The target is PptA, a *Streptomyces* phenylpyruvate tautomerase of the 4-oxalocrotonate tautomerase family. Its site combines a helical surface with neighbouring loops, and the binder is an antibody Fv.

Target sequence: MPLVRIDVLRMEPSRLDAVGDAVQQALTESMGFPPEDRFQILTNHDGTAGALRHGTYLDVPRDDGIVYIDITMRGGRTDEQKRQMYAQICRRLTERTQVAPHNVFIVIHENREADWSLGYGRAQYLQGSQQ

Starting Fv: VH: EVQLQQSGPELVKPGASVKMSCKASGYTLYGSFMHWVKQKPGQGLEWIGYILSILGIIKYNEKFKGKATLTSDKSSSTAYMELSSLTSEDSAVYYCARIGWDDYWGQGTLVTVSA VL: DIVMTQSPATLSVTPGDRVSLSCRASQSIFAFVHWYRQKSHESPRLLIKYDKIRSSGIPSRFSGSGSGSDFTLSINSVEPEDVGVYYCQNLNEDSATFGSGTKLEIK

Predicted complex (target, then binder):
Amino acid sequence: MPLVRIDVLRMEPSRLDAVGDAVQQALTESMGFPPEDRFQILTNHDGTAGALRHGTYLDVPRDDGIVYIDITMRGGRTDEQKRQMYAQICRRLTERTQVAPHNVFIVIHENREADWSLGYGRAQYLQGSQQ
Amino acid sequence: EVQLQQSGPELVKPGASVKMSCKASGYTLYGSFMHWVKQKPGQGLEWIGYILSILGIIKYNEKFKGKATLTSDKSSSTAYMELSSLTSEDSAVYYCARIGWDDYWGQGTLVTVSA
Amino acid sequence: DIVMTQSPATLSVTPGDRVSLSCRASQSIFAFVHWYRQKSHESPRLLIKYDKIRSSGIPSRFSGSGSGSDFTLSINSVEPEDVGVYYCQNLNEDSATFGSGTKLEIK
């Protein structure tokens, strides 16, 4: 189960909803997450105080169409699985929302079973473990 | 604004080596990929490899490992490719290219290997 | 390594024809395909990037489609200036593999 944060700039609300849908679809297709494992925080910045910034690095130019995608998940995926996830997110965003490939910015934050509390002040991923 | 200026044609003997240059202007080469591509007369495009100096990464097509050596010089904004142990199969036009969201290609360097 | 196979090898057409150039990857890929045209004595020019996005200055008669292992470049009304060799390309972190090429000629 991933936690996904998506940050965009002055995006039309229905398009932002489609962005969330596209990312979820790509995660299901590339990583096998159930479609119901949808935990997303979508933030639509208005540009006040220059709070959302972008630039060019490693031949990737960006503009105000930027889509920042932070994905927190438990570790254990291979480099190839991650490469496939990046490509699929980019493909589904391009197809469903017309976000350009050079504006799709993804970072994975991997952690362990003990790093999650899904509610009740409990670490649910440790419940099946032999202590 | 972005330009890739390659060194002039080379006529060389079998068994020798040749080093060609690709001068980049209008952008910072150090943080950019520089690709090299071979094209024999009347034939298709064959990728040789790339260099990404800022991360210290060099990737080669397996076919060109031991044949081609990619380097760059930050201060002169110039990428280099050296071809070793030349044979007639190395006679081709060689392109440098910045391949990204927008592509920029050099004009090509003709290498002719002749006894 | 992924091999990109293009067909046909040569395509002879009349101006105004709609044509399709095929590119097949040896494996199903998640990565995108890019299309280049090379005119005689010129460097390659990027036409279509990321399967279907036209590069800057490319006429709307060019379009791309496909996914997985099968990709197509379409020209909906060929013009004499479209003569050249067309290459598909797969680009990833490890390689930039070009297809075998399709030569487009005017009858």
């Amino acid at each position: 189960m991933p936690l996904v944060r998506i940050d965009v700039l002055r995006m039309e609300p229905s398009r932002l909803d489609a962005v969330g849908d596209a990312v979820q679809q790509a995660l299901t297709e590339s990583m096998g997450f159930p479609p119901e494992d949808r935990f997303q925080i979508l933030t639509n910045h208005d540009g006040t105080a220059g709070a959302l910034r972008h630039g060019t690095y490693l031949d990737v130019p960006r503009d105000d169409g930027i889509v920042y995608i932070d994905i927190t998940m438990r570790g254990g995926r291979t480099d190839e699985q991650k490469r496939q996830m990046y490509a699929q997110i980019c493909r589904r965003l391009t197809e469903r929302t017309q976000v350009a490939p050079h504006n799709v910015f993804i970072v994975i934050h991997e952690n362990r079973e003990a790093d999650w509390s899904l509610g009740y002040g409990r670490a649910q991923y440790l419940q099946g473990s032999q202590q | 604004e972005v330009q890739l200026q390659q060194s002039g044609p080379e006529l060389v003997k079998p068994g020798a080596s040749v080093k060609m240059s690709c001068k980049a202007s209008g952008y910072t080469l150090y943080g950019s990929f520089m690709h090299w591509v071979k094209q024999k007369p009347g034939q298709g495009l064959e990728w040789i490899g790339y260099i990404l100096s800022i991360l210290g990464i060099i990737k080669y097509n397996e076919k060109f490992k031991g044949k081609a050596t990619l380097t760059s010089d930050k201060s002169s904004s110039t990428a280099y490719m050296e071809l070793s142990s030349l044979t007639s199969e190395d006679s081709a036009v060689y392109y440098c290219a910045r391949i990204g969201w927008d592509d920029y290609w050099g004009q090509g360097t003709l290498v002719t290997v002749s006894a | 390594d992924i091999v990109m196979t293009q067909s046909p090898a040569t395509l002879s057409v009349t101006p105004g024809d709609r044509v399709s150039l095929s590119c097949r990857a040896s494996q199903s890929i998640f990565a995108f395909v890019h299309w280049y045209r090379q005119k005689s004595h010129e460097s390659p020019r990027l036409l279509i990037k990321y399967d279907k996005i036209r590069s800057s200055g490319i006429p709307s008669r060019f379009s791309g489609s496909g996914s997985g292992s099968d990709f197509t470049l379409s020209i909906n009304s060929v013009e004499p200036e479209d003569v050249g060799v067309y290459y598909c390309q797969n680009l990833n972190e490890d390689s930039a593999t070009f297809g075998s090429g399709t030569k487009l000629e005017i009858k």

Binder residues are marked HC (heavy chain) or LC (light chain) and numbered sequentially along each chain; unmarked residues are the target's. All structures, and all effects on binding, are computed rather than measured.

In the starting model, the HC meets the target loop at L58 and D59, and HC W101 lies against P61, A100, P101 and H102. The LC covers the helix bearing R83 and R91 and also reaches P101. Each design is compared with the parent sequence, the best one up to that point.

## Design 1: HC L55T + LC F30E

The HC L55T + LC F30E variant is predicted to bind far less strongly. In the parent sequence, HC L55 in CDR-H2 grazes Y57 and L58, while LC F30 in CDR-L1 rests on Q84 and Q88. The variant cannot be placed reliably on the target. Trading a packed ring for a carboxylate is a plausible cause, but the two mutations are not separated.

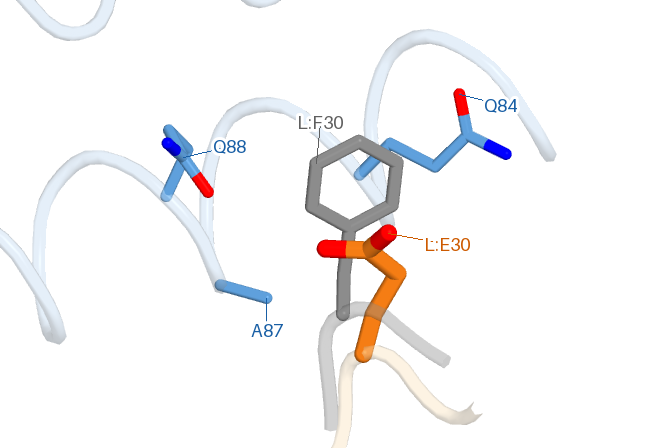
LC F30E beside target Q84, A87 and Q88, with the old side chain gray, the new one orange and target residues blue. These views use one predicted model apiece and draw its polar contacts as dashes; the text goes by what most predictions agree on, which may be fewer bonds.

## Design 2: LC Y50F

LC Y50F helps predicted binding. Either ring at this CDR-L2 position lies against P101, so the contacts do not explain the gain. Removing the hydroxyl may spare the cost of desolvating a polar group beside the nonpolar proline. The mutation enters the parent sequence.

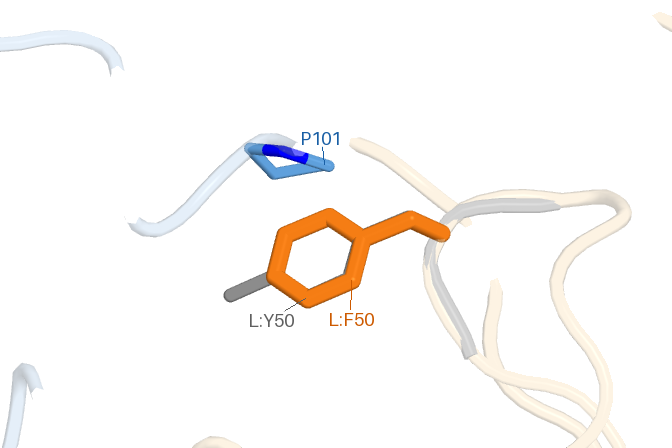
LC Y50F beside target P101.

## Design 3: LC E93Q

LC E93Q appears detrimental to modelled binding. The CDR-L3 glutamate lies along R83 and forms a salt bridge with it. Glutamine, similar in shape but neutral, keeps only the packing, which suggests that the charge itself contributes.

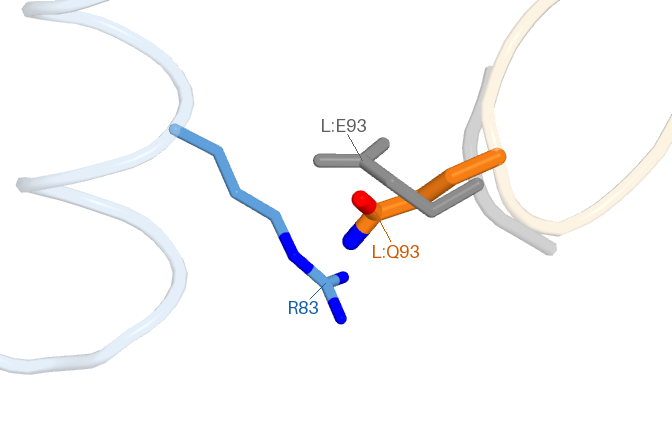
LC E93Q beside target R83.

## Design 4: LC F50G

For LC F50G, the computed result is a large loss relative to the parent sequence. Glycine has no side chain to cover P101 and makes no lasting contact with the target. A new hydrogen bond from HC W101 to H102 does not compensate. The missing ring, perhaps with a more flexible loop, probably accounts for the loss.

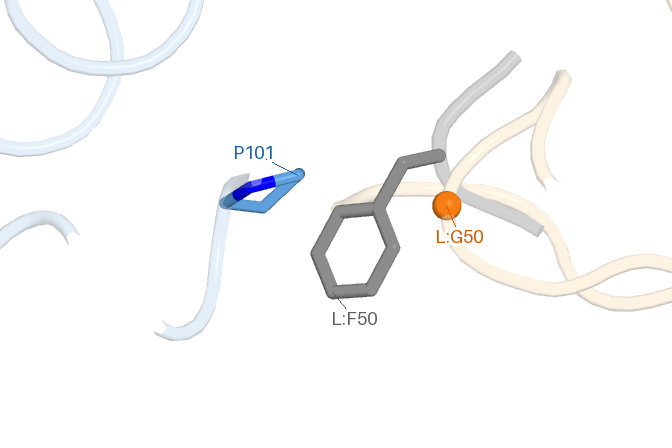
LC F50G beside target P101.

## Design 5: LC F30Y + LC I53L

LC F30Y + LC I53L is predicted to enhance binding. In the parent sequence LC F30 rests only on Q84, whereas tyrosine extends across E80, R83, Q84 and A87, keeping the backbone hydrogen bond to R91. In CDR-L2, LC L53 retains P101 and adds T94, and HC W101 picks up contact with A100. Broader coverage of the helix is a likely reason, although this design alone cannot apportion the credit. Both mutations are carried forward.

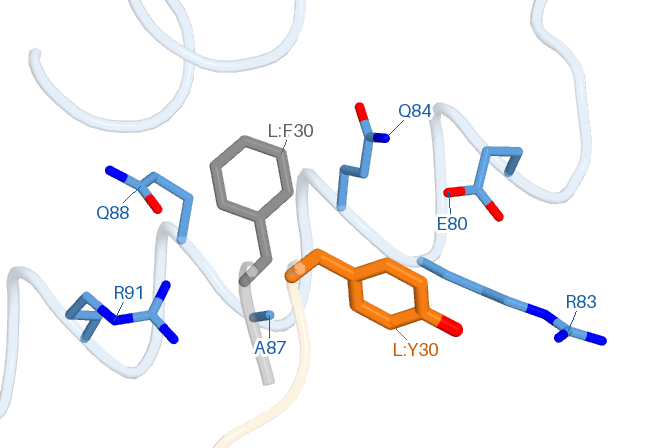
LC F30Y with target E80, R83, Q84, A87, Q88 and R91.

## Design 6: LC F32Y

The LC F32Y variant is expected to bind less strongly. The CDR-L1 ring stays against C90 and R91 and adds a hydrogen bond to the R91 backbone, while LC A31 gains a backbone hydrogen bond to R91. However, LC L53 loses T94. Accommodating the hydroxyl may shift nearby packing at a cost that the added hydrogen bonds do not repay.

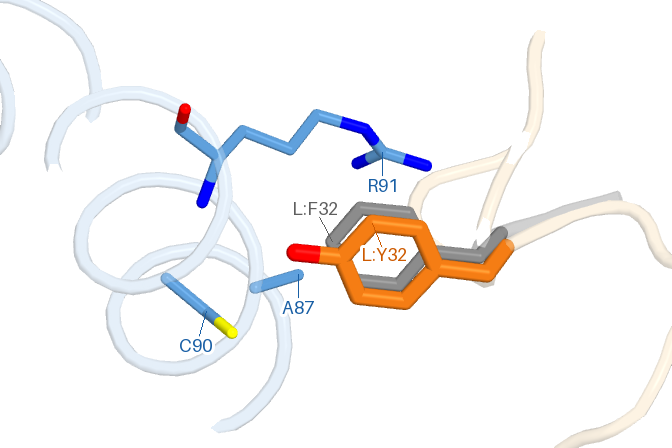
LC F32Y with target A87, C90 and R91.

## Design 7: HC G31F + HC R98N

HC G31F + HC R98N leaves predicted binding about the same. In CDR-H3, the HC R98 salt bridge to D59 becomes a hydrogen bond from asparagine. HC F31 in CDR-H1 only brushes the target loop, much as glycine does, and HC I54 gains contact with Y57. The mutations may each be neutral or may offset one another. Neither is kept.

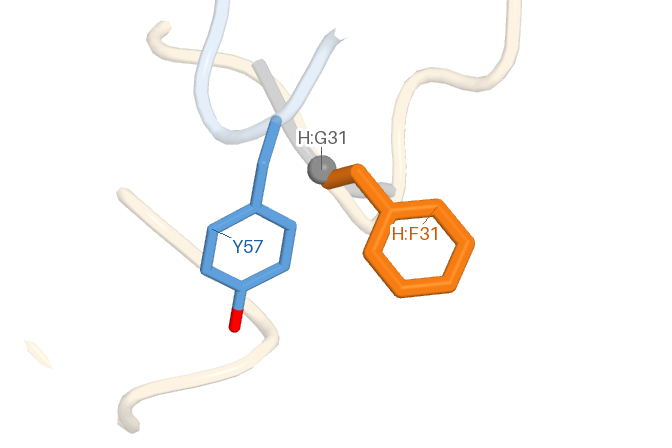
HC G31F near target Y57.

## Design 8: LC L53E

LC L53E appears harmful to binding in the model. Leucine sits against T94 and P101, whereas glutamate only skims P101. LC A31 gains a backbone hydrogen bond to R91, without rescuing the design. A carboxylate is probably a poor partner for the threonine methyl group and proline ring.

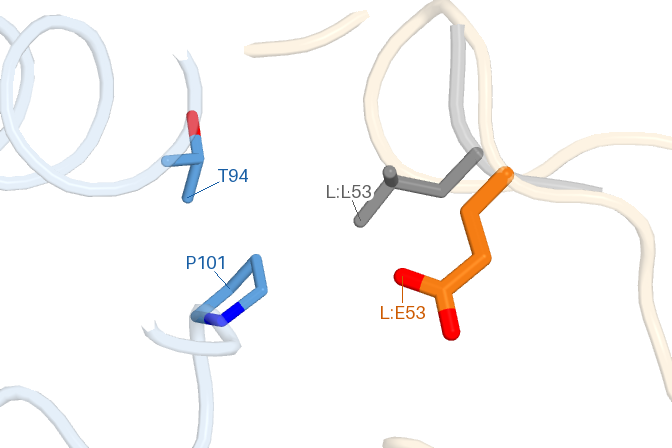
LC L53E with target T94 and P101.

## Design 9: LC Y30F

For the reversion LC Y30F, the prediction is a loss relative to the parent sequence. Phenylalanine keeps Q84 and the backbone hydrogen bond to R91 but gives up E80, R83 and A87. This isolates a benefit of the tyrosine introduced in design 5. Its hydroxyl may help seat the ring along this largely polar stretch of helix.

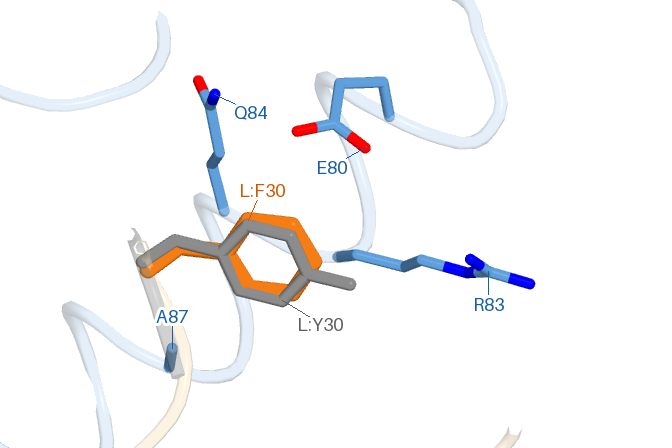
LC Y30F with target E80, R83, Q84 and A87.

## Design 10: LC Y30F + LC F50Y

LC Y30F + LC F50Y is predicted to reduce binding sharply. LC F30 retreats to Q84 and Q88, and the backbone hydrogen bond to R91 now comes from LC A31. LC Y50 still meets P101. The loss exceeds that of LC Y30F alone, consistent with a hydroxyl being useful at LC position 30 and costly at LC position 50.

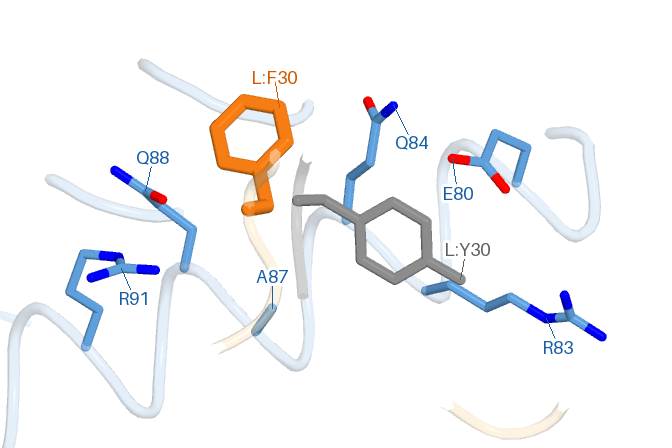
LC Y30F with target E80, R83, Q84, A87, Q88 and R91.

## Design 11: HC R98W

The HC R98W variant is computed to bind less strongly. Tryptophan lies against D59 and hydrogen-bonds to it, replacing the salt bridge. Since neutral asparagine is tolerated alongside HC G31F in design 7, lost charge may be only part of the explanation, and the bulky indole may also fit poorly.

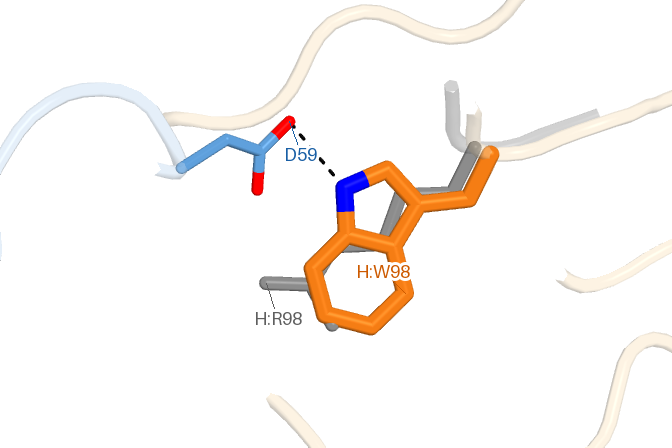
HC R98W beside target D59.

## Design 12: HC L52M + LC Y30D

HC L52M + LC Y30D greatly hurts predicted binding. In the parent sequence, HC L52 in CDR-H2 touches L58 and LC Y30 spans the helix; the variant has no dependable bound model. Aspartate removes the ring and would put negative charge near E80. This echoes design 1, but in both cases an accompanying HC mutation could share the blame.

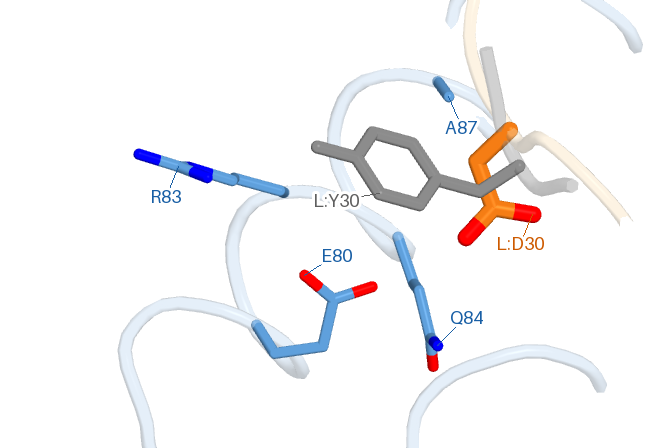
LC Y30D with target E80, R83, Q84 and A87.

## Design 13: HC W101Y + LC F32L

HC W101Y + LC F32L appears strongly detrimental to computed binding. In CDR-H3, tyrosine keeps P61 and H102 and hydrogen-bonds to the latter, but loses A100 and P101. LC L32 leaves C90 and scarcely reaches R91. LC Y30 also loses its backbone hydrogen bond to R91, and LC L53 its contact with T94. Both smaller side chains seem to underfill the interface, though their separate costs are unknown.

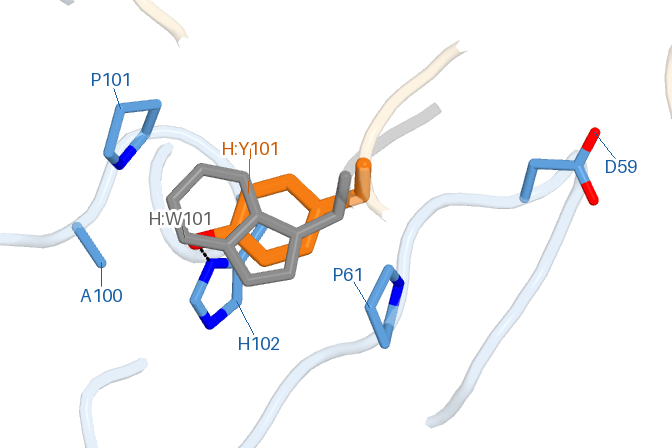
HC W101Y with target D59, P61, A100, P101 and H102.

## Design 14: HC W101F + LC F50Y

For HC W101F + LC F50Y, the modelled result is a large loss. HC F101 holds target P101 and H102 but no longer reaches P61 or A100, while LC Y50 stays on P101. That tyrosine is already disfavored on its own, so the smaller HC ring is a likely contributor but not an established one.

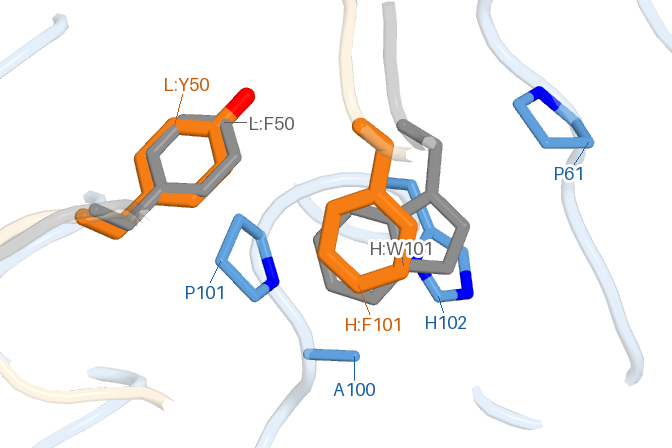
HC W101F + LC F50Y with target P61, A100, P101 and H102.

## Design 15: LC A31R

LC A31R is predicted to reduce binding severely. The CDR-L1 alanine makes only marginal contact with R91, and the variant yields no trustworthy arrangement whose contacts could be examined. A long cationic side chain here may crowd the interface and repel R91.

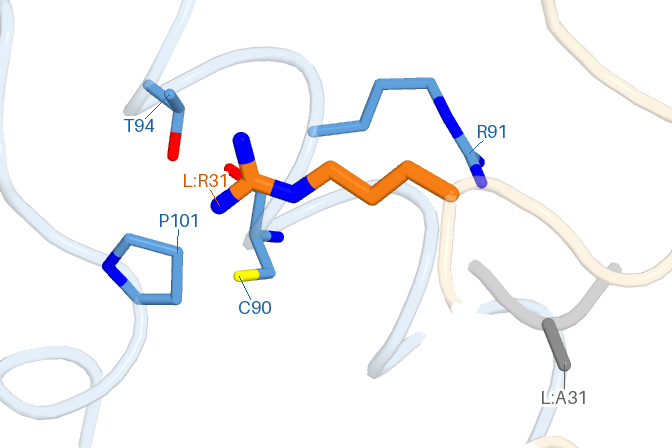
LC A31R, laid onto the pose of the parent sequence, with target C90, R91, T94 and P101.

## Final sequence and target preferences

The best design overall is design 5, which carries LC F30Y + LC Y50F + LC I53L and is predicted to bind better than the starting Fv.

Final Fv: VH: EVQLQQSGPELVKPGASVKMSCKASGYTLYGSFMHWVKQKPGQGLEWIGYILSILGIIKYNEKFKGKATLTSDKSSSTAYMELSSLTSEDSAVYYCARIGWDDYWGQGTLVTVSA VL: DIVMTQSPATLSVTPGDRVSLSCRASQSIYAFVHWYRQKSHESPRLLIKFDKLRSSGIPSRFSGSGSGSDFTLSINSVEPEDVGVYYCQNLNEDSATFGSGTKLEIK

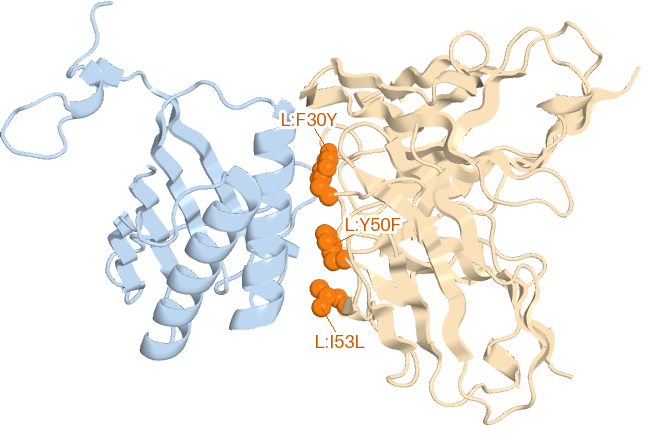
The final complex, with the target pale blue, the binder pale orange and side chains that differ from the start as orange spheres.

The final interface is modelled with confidence, and the predictions favor rings matched to their surroundings. LC position 30 prefers tyrosine along the helix from E80 to A87, whereas phenylalanine is preferred at LC position 32, against C90 and R91, and at LC position 50, against P101. Nonpolar LC L53 suits T94 and P101. HC W101 spans P61 and A100 to H102 more fully than smaller rings, although these are tested only in double mutants.

Around this packing, the predictions favor complementary charge, most directly for LC E93 with R83. LC D94 also pairs with R83, LC D51 with R91 and LC K52 with E95, all untested by mutation. On the target loop, HC L52 and HC L55 cover L58, while HC S32, the HC F33 backbone and HC R98 engage D59. A smaller hydrogen-bond donor may also serve at HC position 98.

The predictions disfavor removing the ring at LC position 50, adding a hydroxyl at LC positions 32 or 50, neutralizing LC E93, and placing arginine at LC position 31 or tryptophan at HC position 98. They also argue against an acidic side chain at LC position 53 and, less certainly, at LC position 30. Added hydrogen bonds do not make up for lost packing in any of these models.